Student: The target is a DinB family protein from Gemmatimonadota. The site of interest combines a helical surface with neighbouring strands and loops.

The target sequence is: MRRWTGIVLTGLALCSAPVLTAQAAPSTAAGFAAEALLQFKESMPKFIALAEAMPADKYGWSPGPGVMTVAKVYAHVAHYNYLYPATSLGVPAPGGRDGDATEDIADKARIVALLKESAEHVRAVVAGLRDPSEETIQYGRAVPQWSVLLQLVAHMNEHLGQSIAYARMNGIVPPWSR

The starting design, a 68-residue minibinder, is: SLVEEAKKLIEKAKKGEATRKDMKEAARLARELLKIVKNDPDAEEERELFPKVLKVHAKLSDKYMFGR

Folding the sequences together gives this model.
Amino acid sequence: MRRWTGIVLTGLALCSAPVLTAQAAPSTAAGFAAEALLQFKESMPKFIALAEAMPADKYGWSPGPGVMTVAKVYAHVAHYNYLYPATSLGVPAPGGRDGDATEDIADKARIVALLKESAEHVRAVVAGLRDPSEETIQYGRAVPQWSVLLQLVAHMNEHLGQSIAYARMNGIVPPWSR
Amino acid sequence: SLVEEAKKLIEKAKKGEATRKDMKEAARLARELLKIVKNDPDAEEERELFPKVLKVHAKLSDKYMFGR
């Protein structure tokens, strides 16, 4: 007569609670991507202003043998603003600007233009991200796309700090510090 | 096929012939393999190749992304 305990199959109800958060806020990934873009928008104009303030005759200066020159540091940042999207986000760089030759640009007017254009490129890349939680590949690991943006901003800020030091060693006060 | 492309890339890297173009190709192949291995429990060959393509990308990234 009595067969059993058909009541045991209620496990589906326990998994429903997390669904309530789907509508309340952007995903954590979207929040991280938005914050990375915000910090990029805060820092990159400072980098550009510093490059504009550095006299052209200082672009060949470096603090010592084996250390990047002012020009090289600026071109390197612009290069990586193209390189990270090309290698990790699937967004091609216009004119092959993710290539090594981009860091050979040493003329002040060309470097300033390149920095500005690379900043526009990054903003367009972020605006085009469909799902910042989608995984991609960076440095041999699977990471979410927002992590690529985090690395891009961190790398730019490493070199902003370097560039501030270069400017002050040459008697140039950063424009935002005046 | 994706499997054939991945095997070609791995062999090219073993021969020391991989270039900066191959770094970008490794990233593309790894992205495509990742999608497959996450969604298809029967993708045995792709699952075996994925970590190998990742290693190729890691080595090429060290070489061509100016050693972080």
């Amino acid at each position: 007569m009595r067969r059993w305990t058909g009541i045991v199959l209620t496990g589906l109800a326990l998994c429903s609670a997390p669904v309530l958060t789907a509508q309340a806020a952007p995903s954590t990934a979207a929040g991280f991507a938005a914050e990375a873009l915000l910090q990029f928008k805060e820092s990159m104009p400072k980098f550009i202003a510093l490059a504009e303030a550095m006299p052209a005759d200082k672009y060949g200066w470096s603090p010592g043998p084996g250390v990047m020159t002012v020009a090289k540091v600026y071109a390197h940042v612009a290069h990586y603003n193209y390189l990270y999207p090309a290698t990790s986000l699937g967004v091609p760089a216009p004119g092959g600007r993710d290539g090594d030759a981009t860091e050979d640009i040493a003329d002040k007017a060309r470097i300033v233009a390149l920095l500005k254009e690379s900043a526009e490129h990054v903003r367009a890349v972020v605006a085009g991200l469909r799902d910042p939680s989608e995984e991609t590949i960076q440095y041999g690991r699977a990471v979410p796309q927002w992590s690529v943006l985090l690395q891009l901003v961190a790398h730019m800020n490493e070199h902003l700090g370097q560039s501030i030091a270069y400017a002050r060693m040459n008697g140039i006060v950063p424009p935002w510090s005046r | 096929s994706l499997v054939e492309e991945a095997k070609k890339l791995i062999e090219k890297a073993k021969k020391g012939e991989a270039t900066r173009k191959d770094m970008k190709e490794a990233a593309r192949l790894a992205r495509e393999l990742l999608k497959i291995v996450k969604n298809d429990p029967d993708a045995e060959e792709e699952r075996e190749l994925f970590p190998k393509v990742l290693k190729v990308h890691a080595k090429l990234s060290d070489k061509y992304m100016f050693g972080r």

How should I read each comparison?

Tutor: Every structure and outcome here reflects a computed picture of the interface, and none is a laboratory measurement. Each variant is made from the best design so far, the baseline, and compared with it. The first baseline is the starting design, which has no reliably predicted position on the target.

Student: Is the Leu34→His variant an improvement over that baseline?

Tutor: No, it is predicted to be on par, so it is not kept. The mutation trades an aliphatic side chain in the binder's second helix for a more polar ring. Neither design docks convincingly, leaving no contacts to compare.

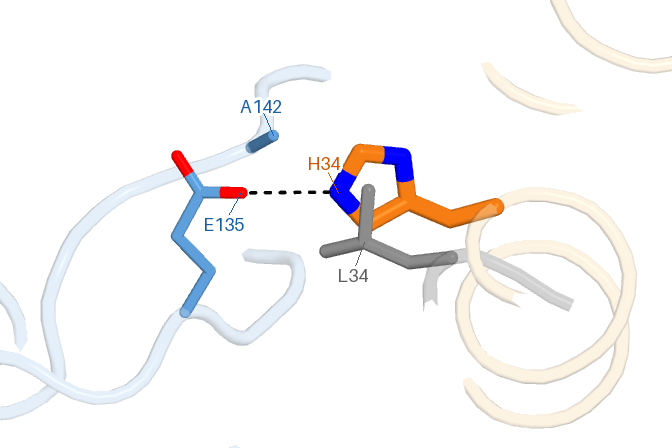
Binder mutation Leu34→His is shown with the old side chain in gray, the new one in orange, and target residues Glu135 and Ala142 in blue. Each close-up shows one of several predicted models, with close polar atoms joined by dashes; a bond that most other predictions lack is treated as absent in the text.

Student: Do Met65→Leu and Arg68→Leu together undermine the baseline?

Tutor: Yes, predicted binding suffers, and both are dropped. They sit in the binder's terminal loop, where one swaps a flexible side chain for a branched one and the other removes a positive charge. With no dependable placement before or after, the cause stays open.

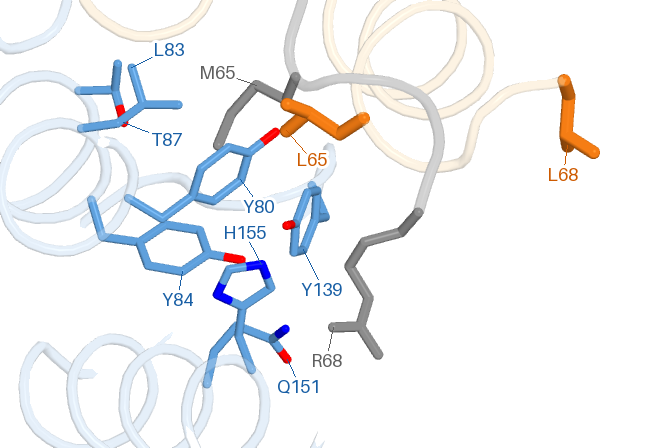
Binder mutations Met65→Leu and Arg68→Leu appear with target residues including Tyr80, Leu83, Tyr84 and His155.

Student: Does combining Arg20→Lys with His57→Tyr reduce affinity for the target?

Tutor: No, predicted affinity seems steady. Lysine preserves the positive charge in the binder's second helix, while tyrosine puts a larger ring on the third. The binder's position remains uncertain, and the baseline stays.

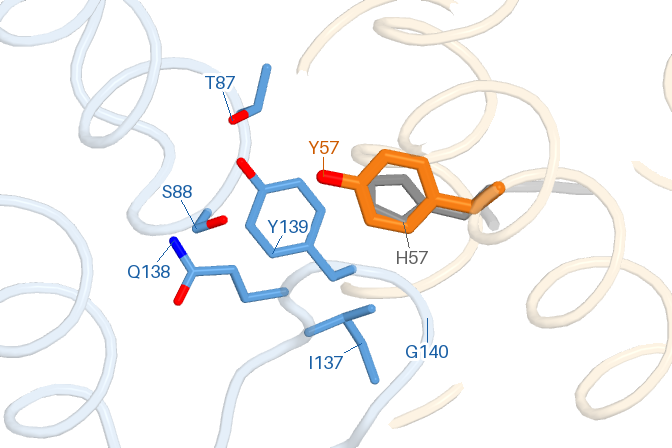
Binder mutation His57→Tyr appears with target residues including Ile137, Gln138, Tyr139 and Gly140.

Student: Is the variant with Ser61→Phe and Met65→Trp a stronger binder?

Tutor: No, it is predicted to be weaker and is set aside. Large aromatic groups on the binder's third helix and terminal loop add surface that could be buried, but that generally pays only where the shapes match. No trustworthy arrangement emerges to show which mutation is responsible.

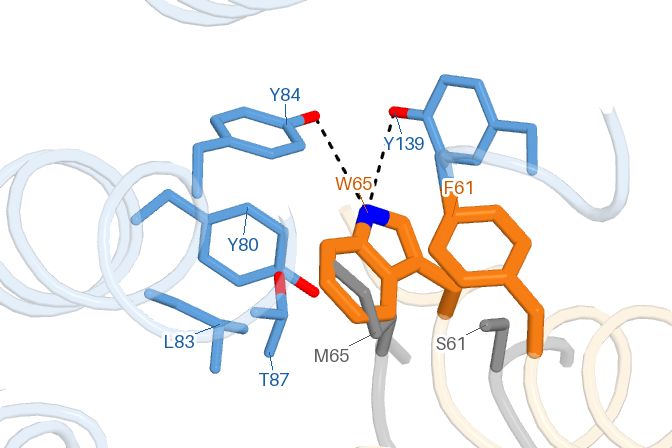
Binder mutations Ser61→Phe and Met65→Trp appear with target Tyr80, Leu83, Tyr84, Thr87 and Tyr139.

Student: Judge the variant with Arg20→Asn and Lys24→Arg: does binding drop?

Tutor: No, modelled binding holds steady. Unlike the baseline, this variant has contacts to inspect: on the binder's second helix, Asn20 hydrogen-bonds to target Asp100, and Arg24 rests against target Thr87. They bring no clear advantage, so neither mutation is carried forward.

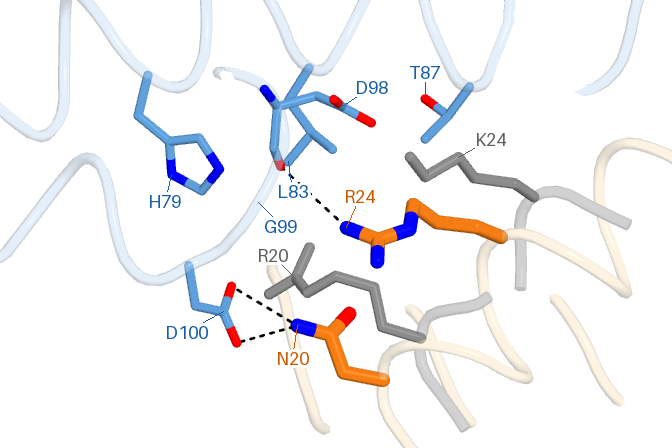
Binder mutations Arg20→Asn and Lys24→Arg appear with target residues including Thr87, Asp98 and Asp100.

Student: Describe the change in predicted affinity resulting from Leu54→Gln.

Tutor: Predicted affinity is about the same. The new amide on the binder's third helix hydrogen-bonds to the backbone of target Gly140, which a leucine side chain cannot do. A polar group gives up bonds to water to make such a contact, so the exchange may simply break even. The binder keeps Leu54.

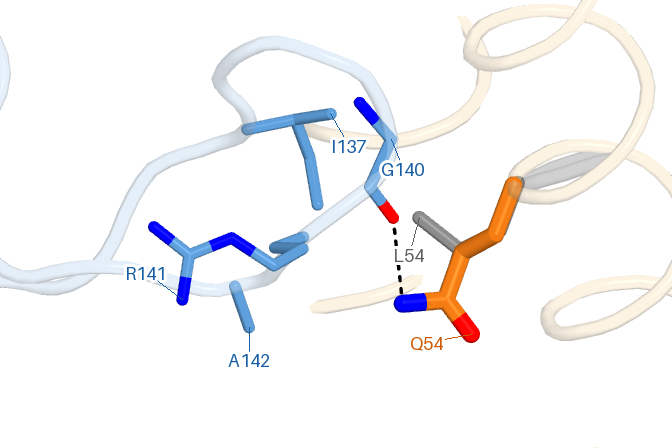
Binder mutation Leu54→Gln appears with target Ile137, Gly140, Arg141 and Ala142.

Student: Is Arg68→His an improvement over the baseline?

Tutor: No, the prediction puts it on par. At the binder's very end, His68 lies against target His76 and hydrogen-bonds to target Glu158. Plausible contacts alone do not establish a better design, and the starting sequence remains the baseline.

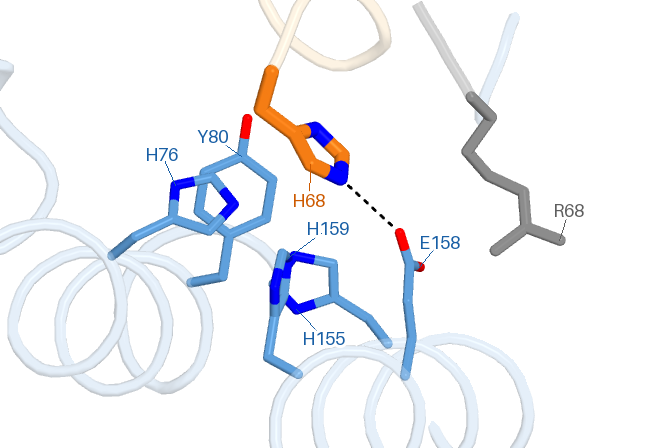
Binder mutation Arg68→His appears with target residues including His76 and Glu158, with the old binder laid onto the new pose.

Student: Do Lys24→Phe and Ala27→Tyr undermine the baseline?

Tutor: No, they build on it: predicted binding improves, and this variant becomes the baseline. Where the start had no settled placement, the binder's second helix now has a defined seat. Its Phe24 packs against target Ala86 and Thr87. Its Tyr27 contacts target Thr87, Ser88, Gly90 and Ile137, and hydrogen-bonds to target Thr136 and the Gly90 backbone.

The rings lie about a helical turn apart, on the same face. They plausibly cover the target's small side chains better than a charged lysine and a short alanine can, with tyrosine bridging the helical and strand parts of the site. Since they arrive together, neither gets sole credit.

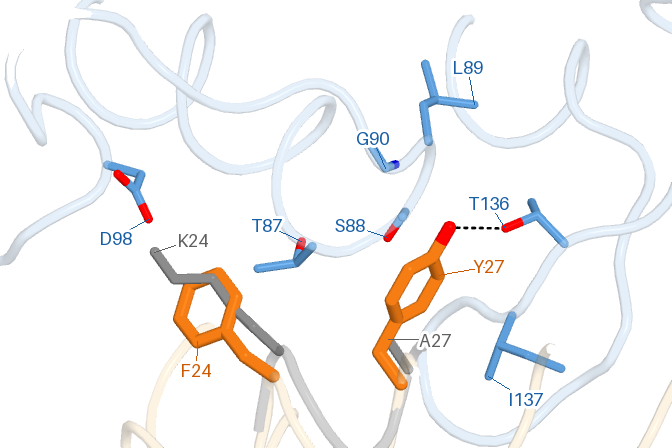
Binder mutations Lys24→Phe and Ala27→Tyr appear with target residues including Thr87, Ser88, Gly90, Thr136 and Ile137.

Student: Does Leu54→Asp reduce the binder's affinity?

Tutor: Yes, predicted affinity seems to decrease sharply, and the mutation is discarded. In the baseline, binder Leu54 sits against target Ile137 and Gly140; with aspartate, the binder no longer docks reliably. Burying a charge beside that nonpolar isoleucine is probably costly. Neutral glutamine is tolerated here, though that comparison uses the starting design.

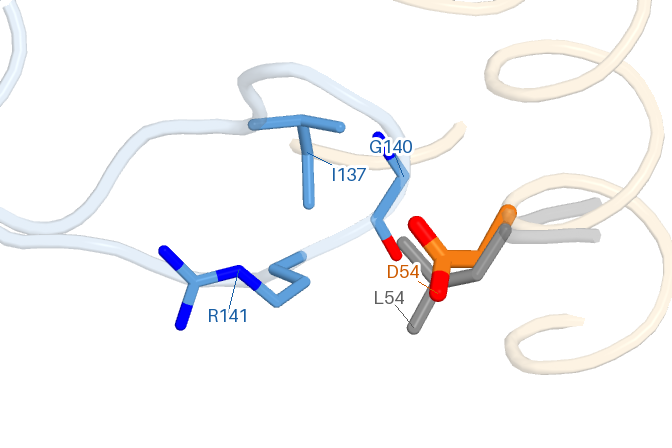
Binder mutation Leu54→Asp appears with target Ile137, Gly140 and Arg141.

Student: Is the variant with Phe24→Val and Phe66→Tyr a stronger binder?

Tutor: No, it is expected to be weaker, so the baseline stands. Binder Phe24 covers target Ala86 and Thr87, whereas Phe66, in the binder's terminal loop, only grazes target Tyr80 and Tyr139. The variant's placement is uncertain. Valine may be too short to replace the ring, but the added hydroxyl at position 66 could also contribute.

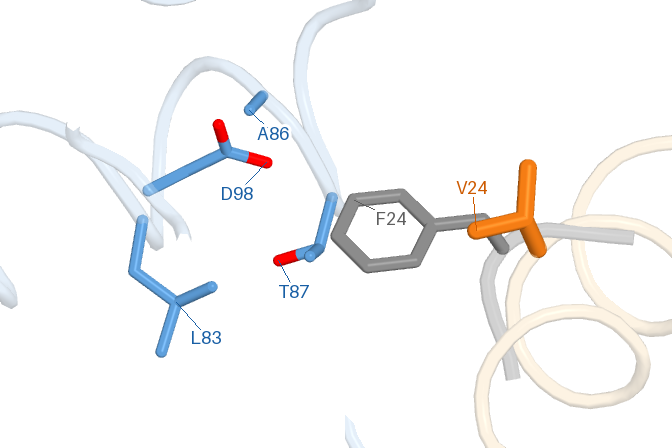
Binder mutation Phe24→Val appears with target Leu83, Ala86, Thr87 and Asp98.

Student: Judge the variant with Ala30→Phe and His57→Tyr: does binding drop?

Tutor: Yes, predicted binding drops steeply, and neither is kept. Ala30, on the binder's second helix, touches target Ile137. Binder His57 meets target Ile137, Gln138 and Gly140, and hydrogen-bonds to the Gly140 backbone. Enlarging both side chains may crowd this region, and the variant has no clear docking position. Tyrosine at 57 also appears in an earlier neutral pair, but on a different baseline, so that does not single out Phe30.

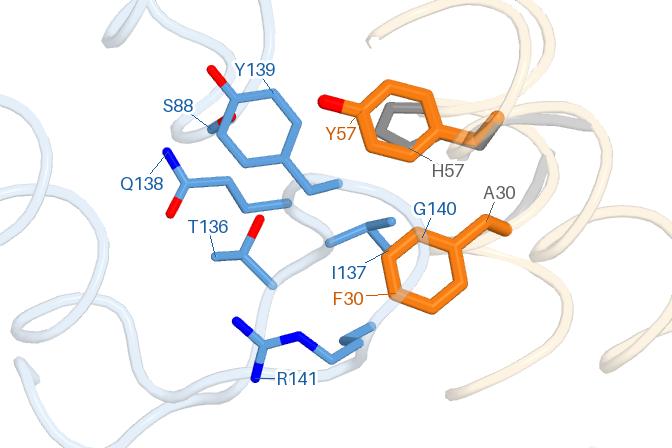
Binder mutations Ala30→Phe and His57→Tyr appear with target residues including Ile137, Gln138 and Gly140, with the variant laid onto the earlier design's pose.

Student: Describe the change in predicted affinity from Arg20→Thr with Ser61→Val.

Tutor: Predicted affinity falls, so both are left behind. Binder Arg20 forms a salt bridge with target Asp100 and a hydrogen bond to the backbone of target Asp98, while binder Ser61 leans on target Tyr139. The variant cannot be placed with confidence. Threonine lacks arginine's reach and charge, and both new side chains branch close to the backbone, which helices tend to disfavor. Either effect could matter.

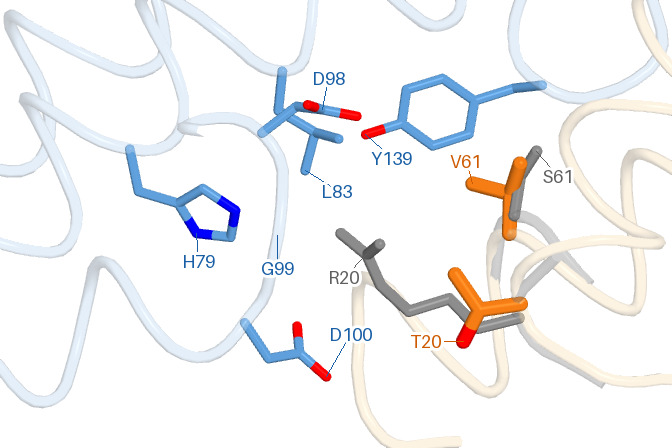
Binder mutations Arg20→Thr and Ser61→Val appear with target residues including Asp98, Asp100 and Tyr139, with the variant laid onto the earlier design's pose.

Student: Is the variant with Arg31→Ser and Ser61→Trp an improvement?

Tutor: No, it is a predicted step backward and is not adopted. Arg31, on the binder's second helix, forms a salt bridge with target Glu134 and lies along target Thr136 and Ile137. Serine probably cannot reach them, and tryptophan may be too bulky where binder Ser61 meets target Tyr139. With no reliable arrangement for the variant, both explanations remain tentative.

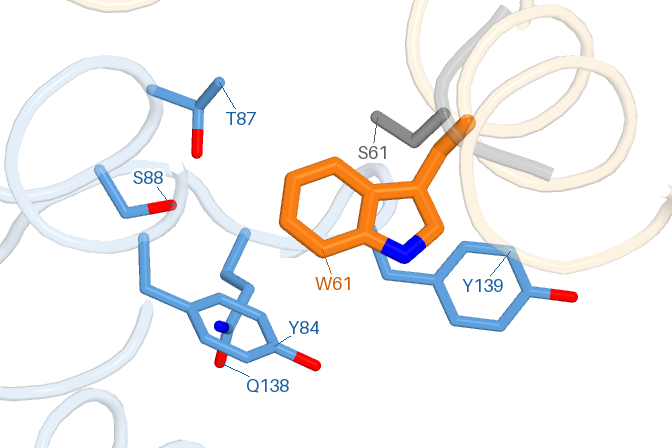
Binder mutation Ser61→Trp appears with target residues including Tyr84, Gln138 and Tyr139.

Student: Does Met65→Glu undermine what the baseline already does well?

Tutor: No, it keeps pace in the prediction. Binder Met65 packs against target Tyr80, Leu83, Tyr84 and Thr87; glutamate touches target Tyr80, Leu83 and Tyr139. The hydrogen bond from this position's backbone to target Tyr80 survives, which may help explain the tolerance. Contacts also shift along the binder's second helix, but without a net gain, methionine stays.

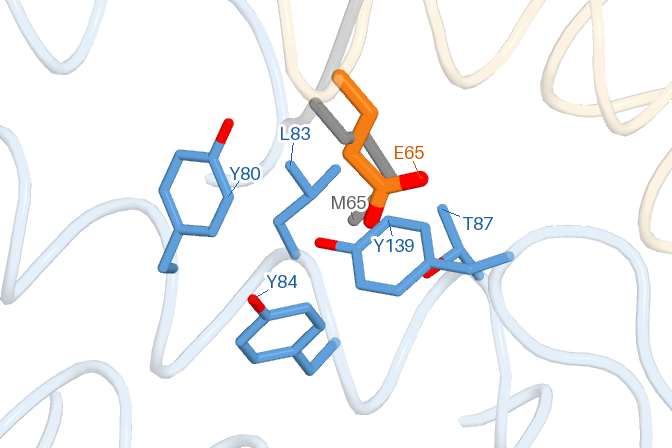
Binder mutation Met65→Glu appears with target Tyr80, Leu83, Tyr84, Thr87 and Tyr139.

Student: Does Arg31→Lys reduce affinity for the target?

Tutor: No, computed affinity seems steady. Lysine keeps the charge but loses the salt bridge to target Glu134 and only brushes target Glu135, Thr136 and Ile137. Elsewhere, binder His57 gains contact with target Tyr139. That salt bridge therefore looks dispensable, though the baseline keeps its arginine.

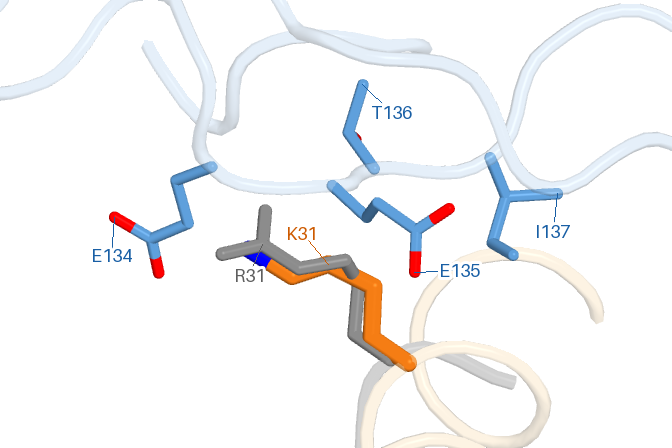
Binder mutation Arg31→Lys appears with target Glu134, Glu135, Thr136 and Ile137.

Student: Is the Ala58→Val variant a stronger binder?

Tutor: No, it is predicted to be far weaker and is rejected. Ala58, on the binder's third helix, makes only glancing contact with target Tyr139 and Gly140, yet valine leaves the binder without a dependable placement. Such light contact does not explain so large a loss. Possibly the branched side chain blocks the target loop's approach or disturbs the binder's helix.

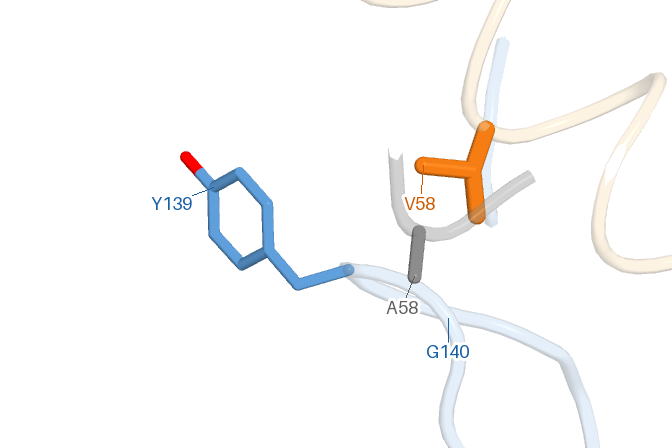
Binder mutation Ala58→Val appears with target Tyr139 and Gly140.

Student: Judge the His57→Asn variant: does binding drop?

Tutor: No, predicted binding climbs greatly, making this the new baseline. Binder Asn57 retains histidine's packing and hydrogen bond with the backbone of target Gly140, while giving up contact with target Ile137 and Gln138.

The binder's second helix adjusts too. Its Arg20 gains a hydrogen bond to target His79, its Phe24 exchanges target Ala86 for Leu83 and Asp98, and its Tyr27 lets go of target Gly90. A reasonable inference is that the smaller polar side chain preserves the useful bond while letting the whole binder settle more favorably.

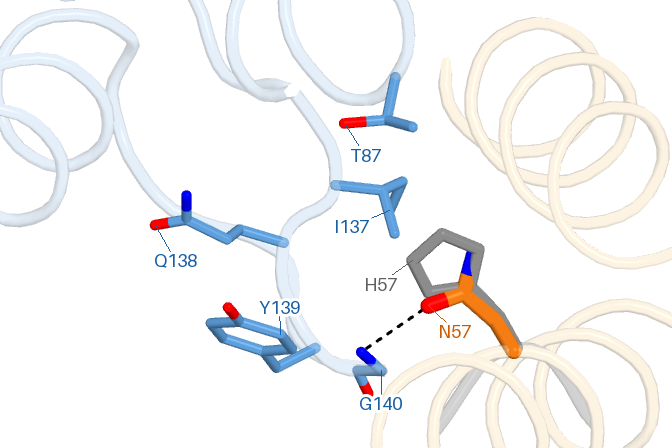
Binder mutation His57→Asn appears with target Thr87, Ile137, Gln138, Tyr139 and Gly140.

Student: Which design is best overall?

Tutor: The one carrying Lys24→Phe, Ala27→Tyr and His57→Asn. It is predicted to bind far better than the start, and its interface is modelled with confidence.

Its sequence is: SLVEEAKKLIEKAKKGEATRKDMFEAYRLARELLKIVKNDPDAEEERELFPKVLKVNAKLSDKYMFGR

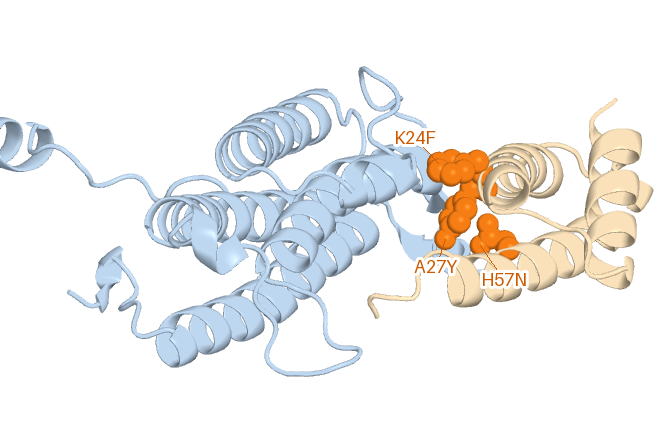
The whole final complex shows the target in pale blue and the binder in pale orange, with side chains that differ from the start as orange spheres.

Student: What does this target want from a binder?

Tutor: The predictions favor an aromatic pair on the binder's second helix: Phe24 over target Leu83 and Thr87, and Tyr27 reaching from target Thr87 to Ile137, with a hydrogen bond to the Tyr139 backbone. On the third helix, they favor a compact polar residue, Asn57, bonded to the backbone of target Gly140.

Around these, binder Ala30, Leu34, Phe50 and Leu54 give target Ile137 nonpolar surroundings. Binder Arg20 and Lys38 pair with target Asp100 and Glu135 respectively, although no variant isolates the value of either salt bridge. Binder positions 31 and 65 also touch the target but look more forgiving, accepting lysine and glutamate respectively.

The predictions argue most directly against aspartate at binder position 54 and valine at 58. Paired mutations also suggest avoiding a smaller residue at 24 or added bulk at 30 and 61. Overall, they favor rings against the target's helical surface, nonpolar packing around its Ile137, and small side chains where the binder's third helix approaches the target loop at Tyr139 and Gly140.